# Nanobody swaps against a family 9 carbohydrate binding module

The target was a carbohydrate binding module family 9 domain-containing protein from Bacteroidota.

Target sequence: MLVFLFSCTKPESNATSEEKNGSDTADRIGDGNYNAHKASEEIVIDGKGDEKSWDKATWAPLKYKWLGEDYTPEDFSGRYKILWNEDKIYYLVEITDDILNDQRPDPFNDWWEDDCLELFIDEDKSGGNHQFNHNAFAYHITLDYDAVDIGPDQKPHLYNKDVETKRTKNGNVYTWEVGMKVFKDTYKDGEDNPPVKLTEGKKLGFAVSYNDNDTTGGRENFVGSMEIPGEDKNRGWIDAGLFGTLELVK

Starting nanobody, numbered sequentially along the chain: DVQLVESGGGSVQAGGSLRLSCAASGKTFGLTVMGWFRQAPGKEREGVAAGNSIFEKLYYADSVKGRFTVSLDNAENTVYLQMNSLKPEDTALYYCAADFYPFIRALRPEQYNYWGQGTQVTVSS

Predicted complex (target, then binder):
Amino acid sequence: MLVFLFSCTKPESNATSEEKNGSDTADRIGDGNYNAHKASEEIVIDGKGDEKSWDKATWAPLKYKWLGEDYTPEDFSGRYKILWNEDKIYYLVEITDDILNDQRPDPFNDWWEDDCLELFIDEDKSGGNHQFNHNAFAYHITLDYDAVDIGPDQKPHLYNKDVETKRTKNGNVYTWEVGMKVFKDTYKDGEDNPPVKLTEGKKLGFAVSYNDNDTTGGRENFVGSMEIPGEDKNRGWIDAGLFGTLELVK
Amino acid sequence: DVQLVESGGGSVQAGGSLRLSCAASGKTFGLTVMGWFRQAPGKEREGVAAGNSIFEKLYYADSVKGRFTVSLDNAENTVYLQMNSLKPEDTALYYCAADFYPFIRALRPEQYNYWGQGTQVTVSS
């Protein structure tokens, strides 16, 4: 009983809407947290984000530099929206990059080393170490829409049946649309895992990041939805306690 | 907290060999990528060779392919660089770097969070 007694006190909630849960549903955005509204229609993953439900979602910025040289907004900007329904969490992520030449000149570059959208999810917001285990998932979504994470066997696995992605481009704006099933930490690679049924009021740990490996300007940038304290800006890969709170609201 | 300590640098005549080693200590569980970088006077730091233990791959700069060999000892958290057929243009301060995040370009120095102090390699003609 060592740990959960001490600082703990994660309140098992007061009986009241936990002071802020139910009736305090104002969107909290831009500080690493997000309140996601429920989609009122099917979200078709086609990279367009043209469903009416997206209109009620609020944009949050990808503005915390995790790694790389300083950026101006004119060089790079990113923003995201989140929706949910009982089956999935949906992301709409817009990346604007002023460098039009995004070719990869190295023919031996592996797909996991290219630009990727990264979606971190901790189903029960438990925090803690998630390196090489499914206490949280760290989906690395490649330019070919492969969703990759490292399993308990310390090997890469594809999670494409759990995460569906499409992307469109208009000028220098890239729009990624993602539908993601959510799973408990009992997930077993290679097996048939039942996804969680999502409900109003649920809180998850989450982070969104983008790794921009377009080096035409000689810059490599790693930008995320929340601040990571300290020197190791990749710490989100290890510690789910750094994640923000995603709350599922009406 | 991770500390990296390089050793094995020194002076050698062209055509000679040196073997560098870099040991990681501290909270090293889960390091996935380790590599060697170098910086000559007046030049930017550049990738030389690296290994990714998750994807089981080794990477080499074109300028050292066939002459240098990188190897990883995951049990000892140590990376080695065997440098053969050394040339005067290999003269540089050689750094070891490591990271926990396996989805990086292994020869890009800006993608590594942990760095050693460097060891000098000097190749005389």

All structures and outcomes here were computed from models of the interface, not measured.

## Step 1: F100→I, Y101→W, N113→Q

With F100→I, Y101→W and N113→Q, the binder ranked lower than the start. In CDR3, F100 had rested against target I238, Y101 had hydrogen-bonded to target E118 and H140, and N113 to target D232. Tryptophan lacks tyrosine's hydroxyl and needs more room, a possible cause, but the variant could not be placed reliably.

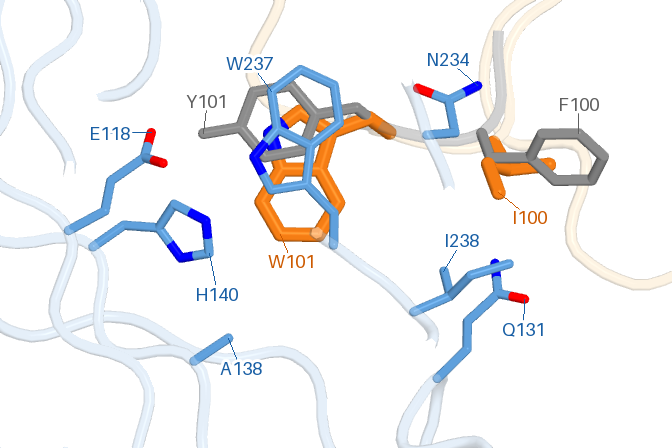
Y101→W and F100→I near target E118, H140, W237 and I238, with old side chains gray, new ones orange and target residues blue. Here and below, any dashes link polar atoms that lie close in one sampled model; the discussion ignores those that don't recur across predictions.

## Step 2: F29→E, D99→Y, R108→K

Swapping F29→E, D99→Y and R108→K left the ranking about level. Binder Y99 replaced a like-charge pairing with a hydrogen bond to target D232. However, binder E29 lost the contact with target F132, and K108 the salt bridge to target E220. The binder also moved, and gains may have offset losses. The start remained the running best.

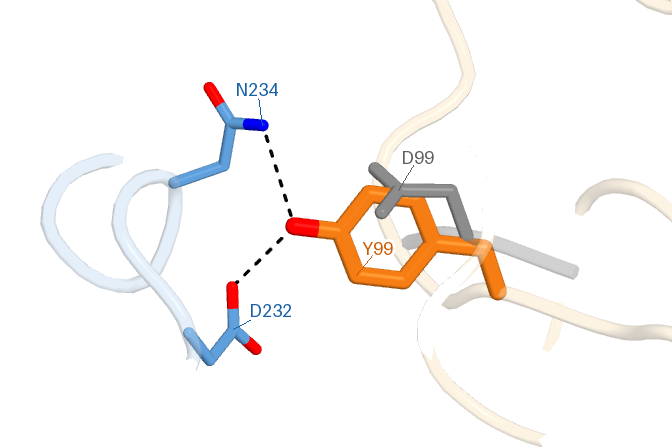
D99→Y beside target D232 and N234.

## Step 3: F55→H, Y114→E

The pair F55→H and Y114→E was predicted to bind far more weakly. No dependable complex emerged. F55, in CDR2, had lain against target W112 and P156, a greasy surface less suited to histidine. Binder Y114 had hydrogen-bonded to target D232, which glutamate might repel.

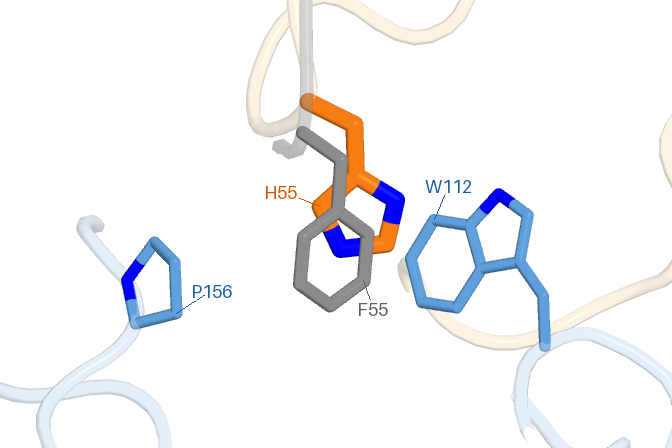
F55→H beside target W112 and P156.

## Step 4: I54→L, Y101→L

Together, I54→L and Y101→L were far inferior by the score. Binder I54 had fitted against target F132, I150 and Q154, and leucine branches differently. At binder position 101, leucine could not supply tyrosine's hydrogen bonds. With the placement uncertain, either swap could have been responsible.

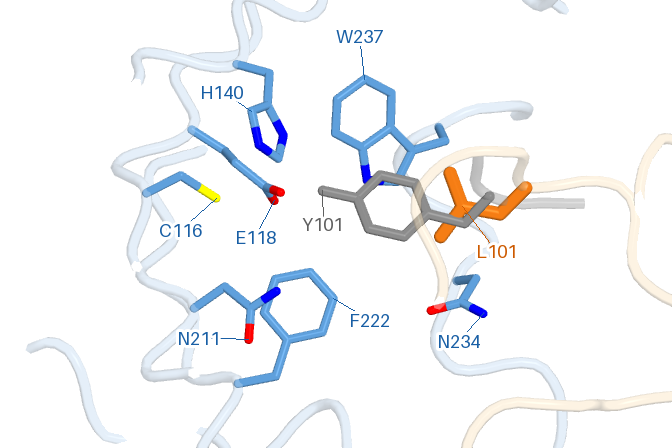
Y101→L among target E118, H140, F222 and W237.

## Step 5: F29→L, G30→L, F103→N

The swaps F29→L, G30→L and F103→N were expected to reduce affinity sharply. In CDR1, F29 had touched target F132, and G30's backbone had bonded to target Q131. Binder F103 had nestled among target W112, H140, V148, I150 and W237. Small, polar asparagine probably suited that largely hydrophobic pocket poorly, though no trustworthy structure showed this.

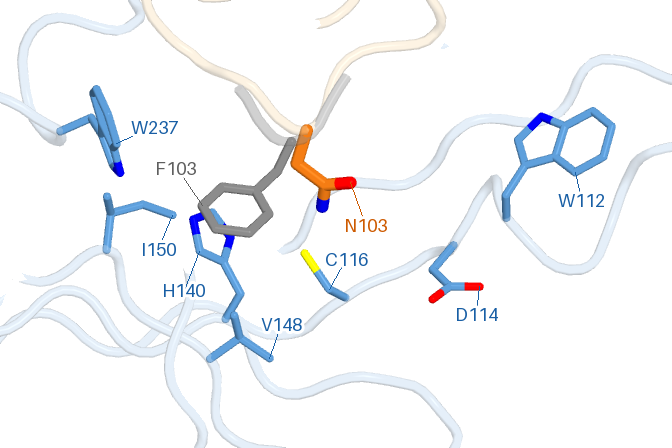
F103→N among target W112, H140, V148, I150 and W237.

## Step 6: Q111→G, N113→A

Q111→G with N113→A made essentially no difference to the score. Binder Q111's hydrogen bonds to target N213 and E220 gave way to a backbone bond to target N234, while binder A113 touched target D232 without bonding. The binder settled differently, and neither amide seemed essential. The start was retained.

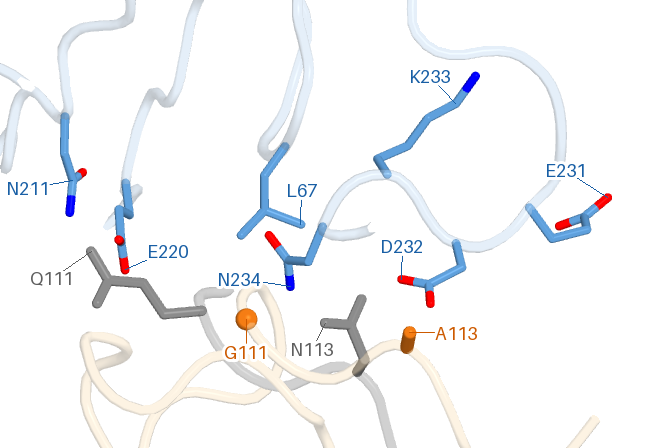
Q111→G and N113→A near target E220, D232 and N234.

## Step 7: Y101→N, E110→L

A variant carrying Y101→N and E110→L ranked higher and became the running best. Binder N101 gave up tyrosine's bonds to target E118 and H140 but stayed against target N234 and W237. Binder E110 had sat close to the like-charged target E220, whereas neutral L110 touched target G68. Binder R108 also gained packing against target E220. Relief of repulsion was a plausible explanation, although neither swap was tested alone.

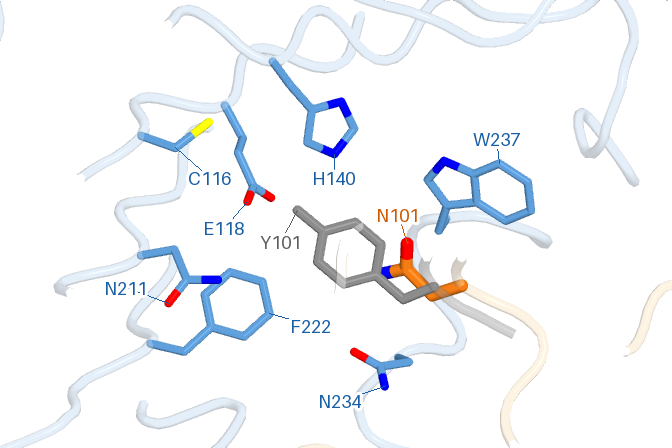
Y101→N near target E118, H140, N234 and W237.

## Step 8: I54→M, Y59→W

I54→M plus Y59→W was computed to be unfavorable against the new running best. In CDR2, M54 kept target F132 and Q154 but lost I150. W59 leaned on target W112 and bonded to target E113, where tyrosine had only grazed W112. Those additions may not have repaid the loss of isoleucine's fit.

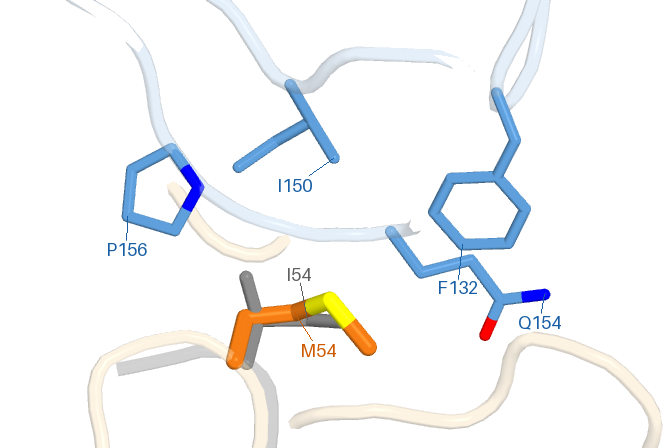
I54→M beside target F132, I150 and Q154.

## Step 9: I54→L, Y114→F

Combining I54→L with Y114→F ranked far lower. The complex was too uncertain to interpret. Phenylalanine removed the binder hydroxyl that had bonded to target D232, and leucine again altered the shape facing target F132 and I150. Every replacement of binder I54 had accompanied a decline, always with another swap.

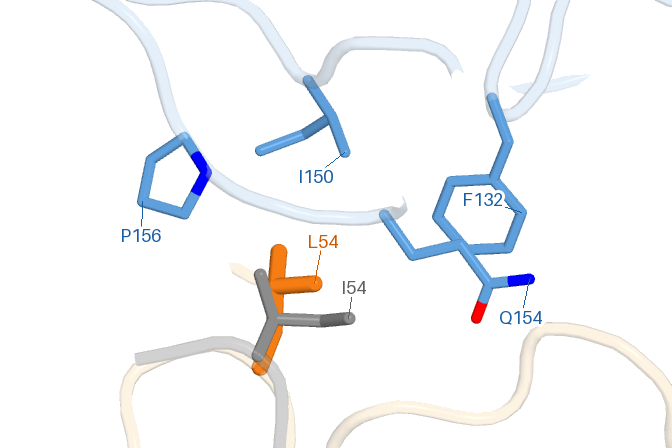
I54→L beside target F132, I150 and Q154.

## Step 10: D99→E, F103→W, R105→Y

The CDR3 swaps D99→E, F103→W and R105→Y were predicted to tighten binding, and all were carried forward. Binder W103 kept phenylalanine's pocket contacts and also reached target W111. Where binder R105 had touched target N213, Y105 lay against target W112, E220 and F222, hydrogen-bonding to N211 and the W112 backbone. Binder E99 behaved much as aspartate had, still near target D232. The binder shifted, and broader aromatic packing seemed the likeliest benefit.

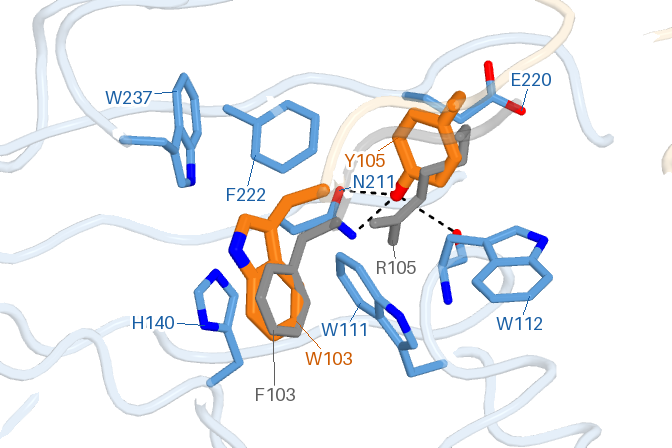
F103→W and R105→Y among target W111, W112, H140, N211 and F222.

## Step 11: F55→I, Y59→V, W103→F

Introducing F55→I, Y59→V and W103→F gave a design inferior by the score. Binder F55 had met target F108, W111 and P156, but isoleucine only brushed P156. Binder V59 lost target W112, and F103 lost target W111 and D149. All remained hydrophobic, suggesting that size and shape mattered too.

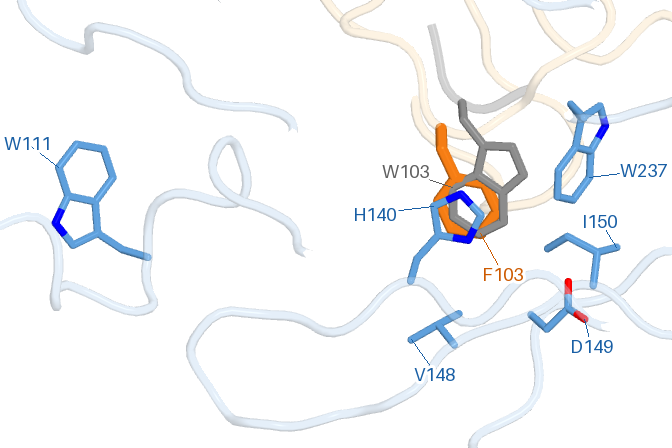
W103→F among target W111, H140, D149 and W237.

## Step 12: Y105→V, R108→P

Affinity was expected to fall with Y105→V and R108→P. Binder V105 scarcely reached target W112, losing tyrosine's hydrogen bonds and its contacts with target E220 and F222. Binder P108 gave up the salt bridge to target E220 and merely skimmed G217 and G218. Both side chains were probably too short.

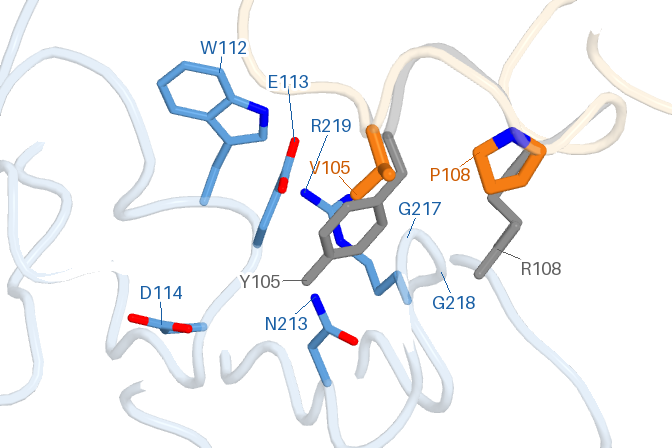
Y105→V and R108→P near target W112, G217 and G218.

## Step 13: F55→D, W103→Q, Y105→N

F55→D, W103→Q and Y105→N were computed to be strongly unfavorable. No convincing binding geometry remained. Each put a smaller, polar side chain where a binder ring had met target aromatics such as W111, W237 or F222, presumably sacrificing buried hydrophobic surface.

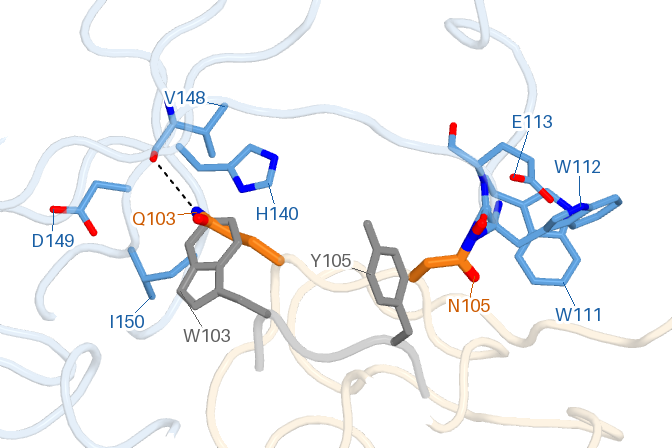
W103→Q and Y105→N near target W111, W112, H140 and I150.

## Step 14: Y59→M, R108→K, Q111→S

The design with Y59→M, R108→K and Q111→S was superior by the score and became the running best. Binder M59 left target W112 and only grazed E113. K108 stayed against target E220 without the salt bridge. Binder S111 kept the backbone bond to target N234 but lost L67 and E220. The contacts thinned, so they did not explain the gain.

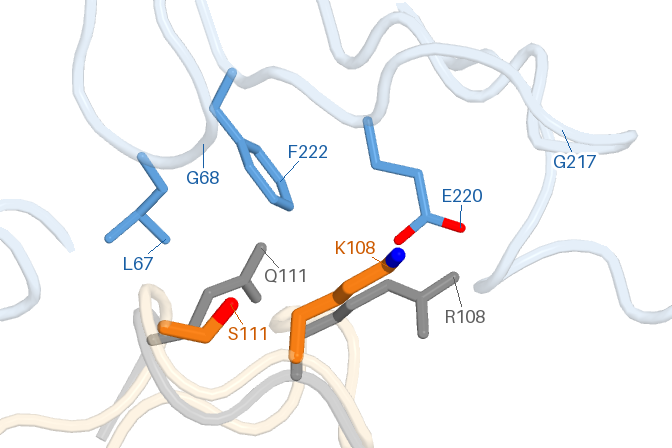
Q111→S and R108→K near target L67 and E220.

## Step 15: G30→P, N101→L, Y105→Q

With G30→P, N101→L and Y105→Q, predicted binding was much weaker. The variant had no reliable placement. Proline would constrain the binder backbone that had bonded to target Q131, and leucine could not reproduce binder N101's hydrogen bond to target N234. Glutamine removed the ring lying against target N213, E220 and F222.

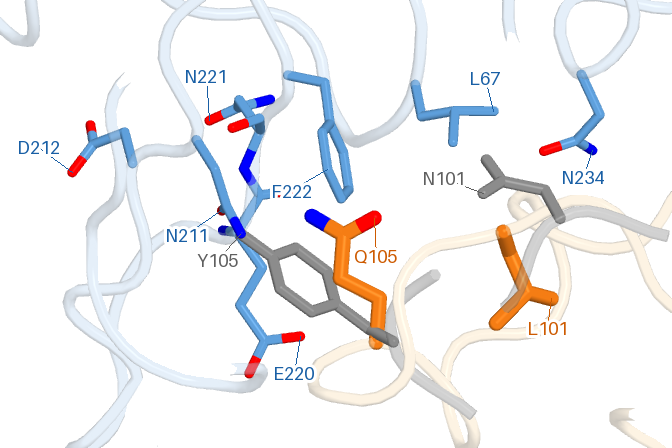
Y105→Q and N101→L, laid onto the earlier design's pose, near target N211, E220, F222 and N234.

## What this target wants from a binder

The overall best came from step 14 and carried Y59→M, D99→E, Y101→N, F103→W, R105→Y, R108→K, E110→L and Q111→S. It ranked far higher than the start, with moderate confidence in its predicted interface.

Final sequence: DVQLVESGGGSVQAGGSLRLSCAASGKTFGLTVMGWFRQAPGKEREGVAAGNSIFEKLMYADSVKGRFTVSLDNAENTVYLQMNSLKPEDTALYYCAAEFNPWIYALKPLSYNYWGQGTQVTVSS

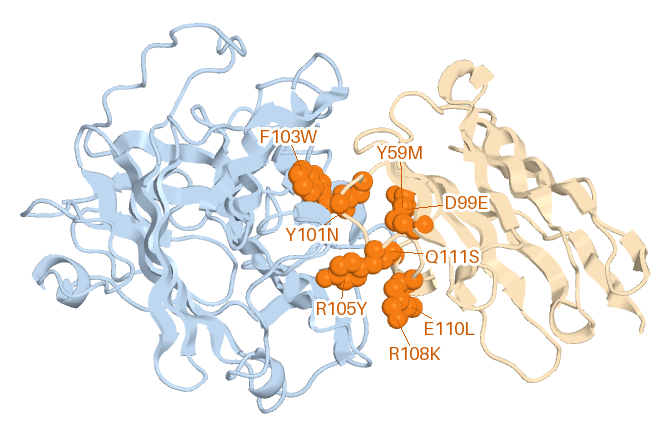
The final complex, with the target pale blue, the binder pale orange and side chains that differ from the start as orange spheres.

Because swaps came in groups, individual preferences remained inferences. The predictions favored large aromatics in CDR3: W103 among target W111, H140, V148, I150 and W237, and Y105 against target N213, E220 and F222. In CDR2 they favored I54 against target F132 and I150, and F55 against target W111, W112 and P156. Binder K57, never varied, supplied a salt bridge to target D110.

Around target N234, the favored design made hydrogen bonds through binder E99, N101 and the S111 backbone. Near target E220, it had a basic residue at binder position 108 and a neutral one at 110. Binder positions 111 and 113 tolerated small side chains.

The predictions argued against smaller or polar replacements for the binder's rings at 55, 103 and 105, and against leucine or tryptophan at 101. Variants replacing binder G30, I54 or Y114 also consistently ranked lower.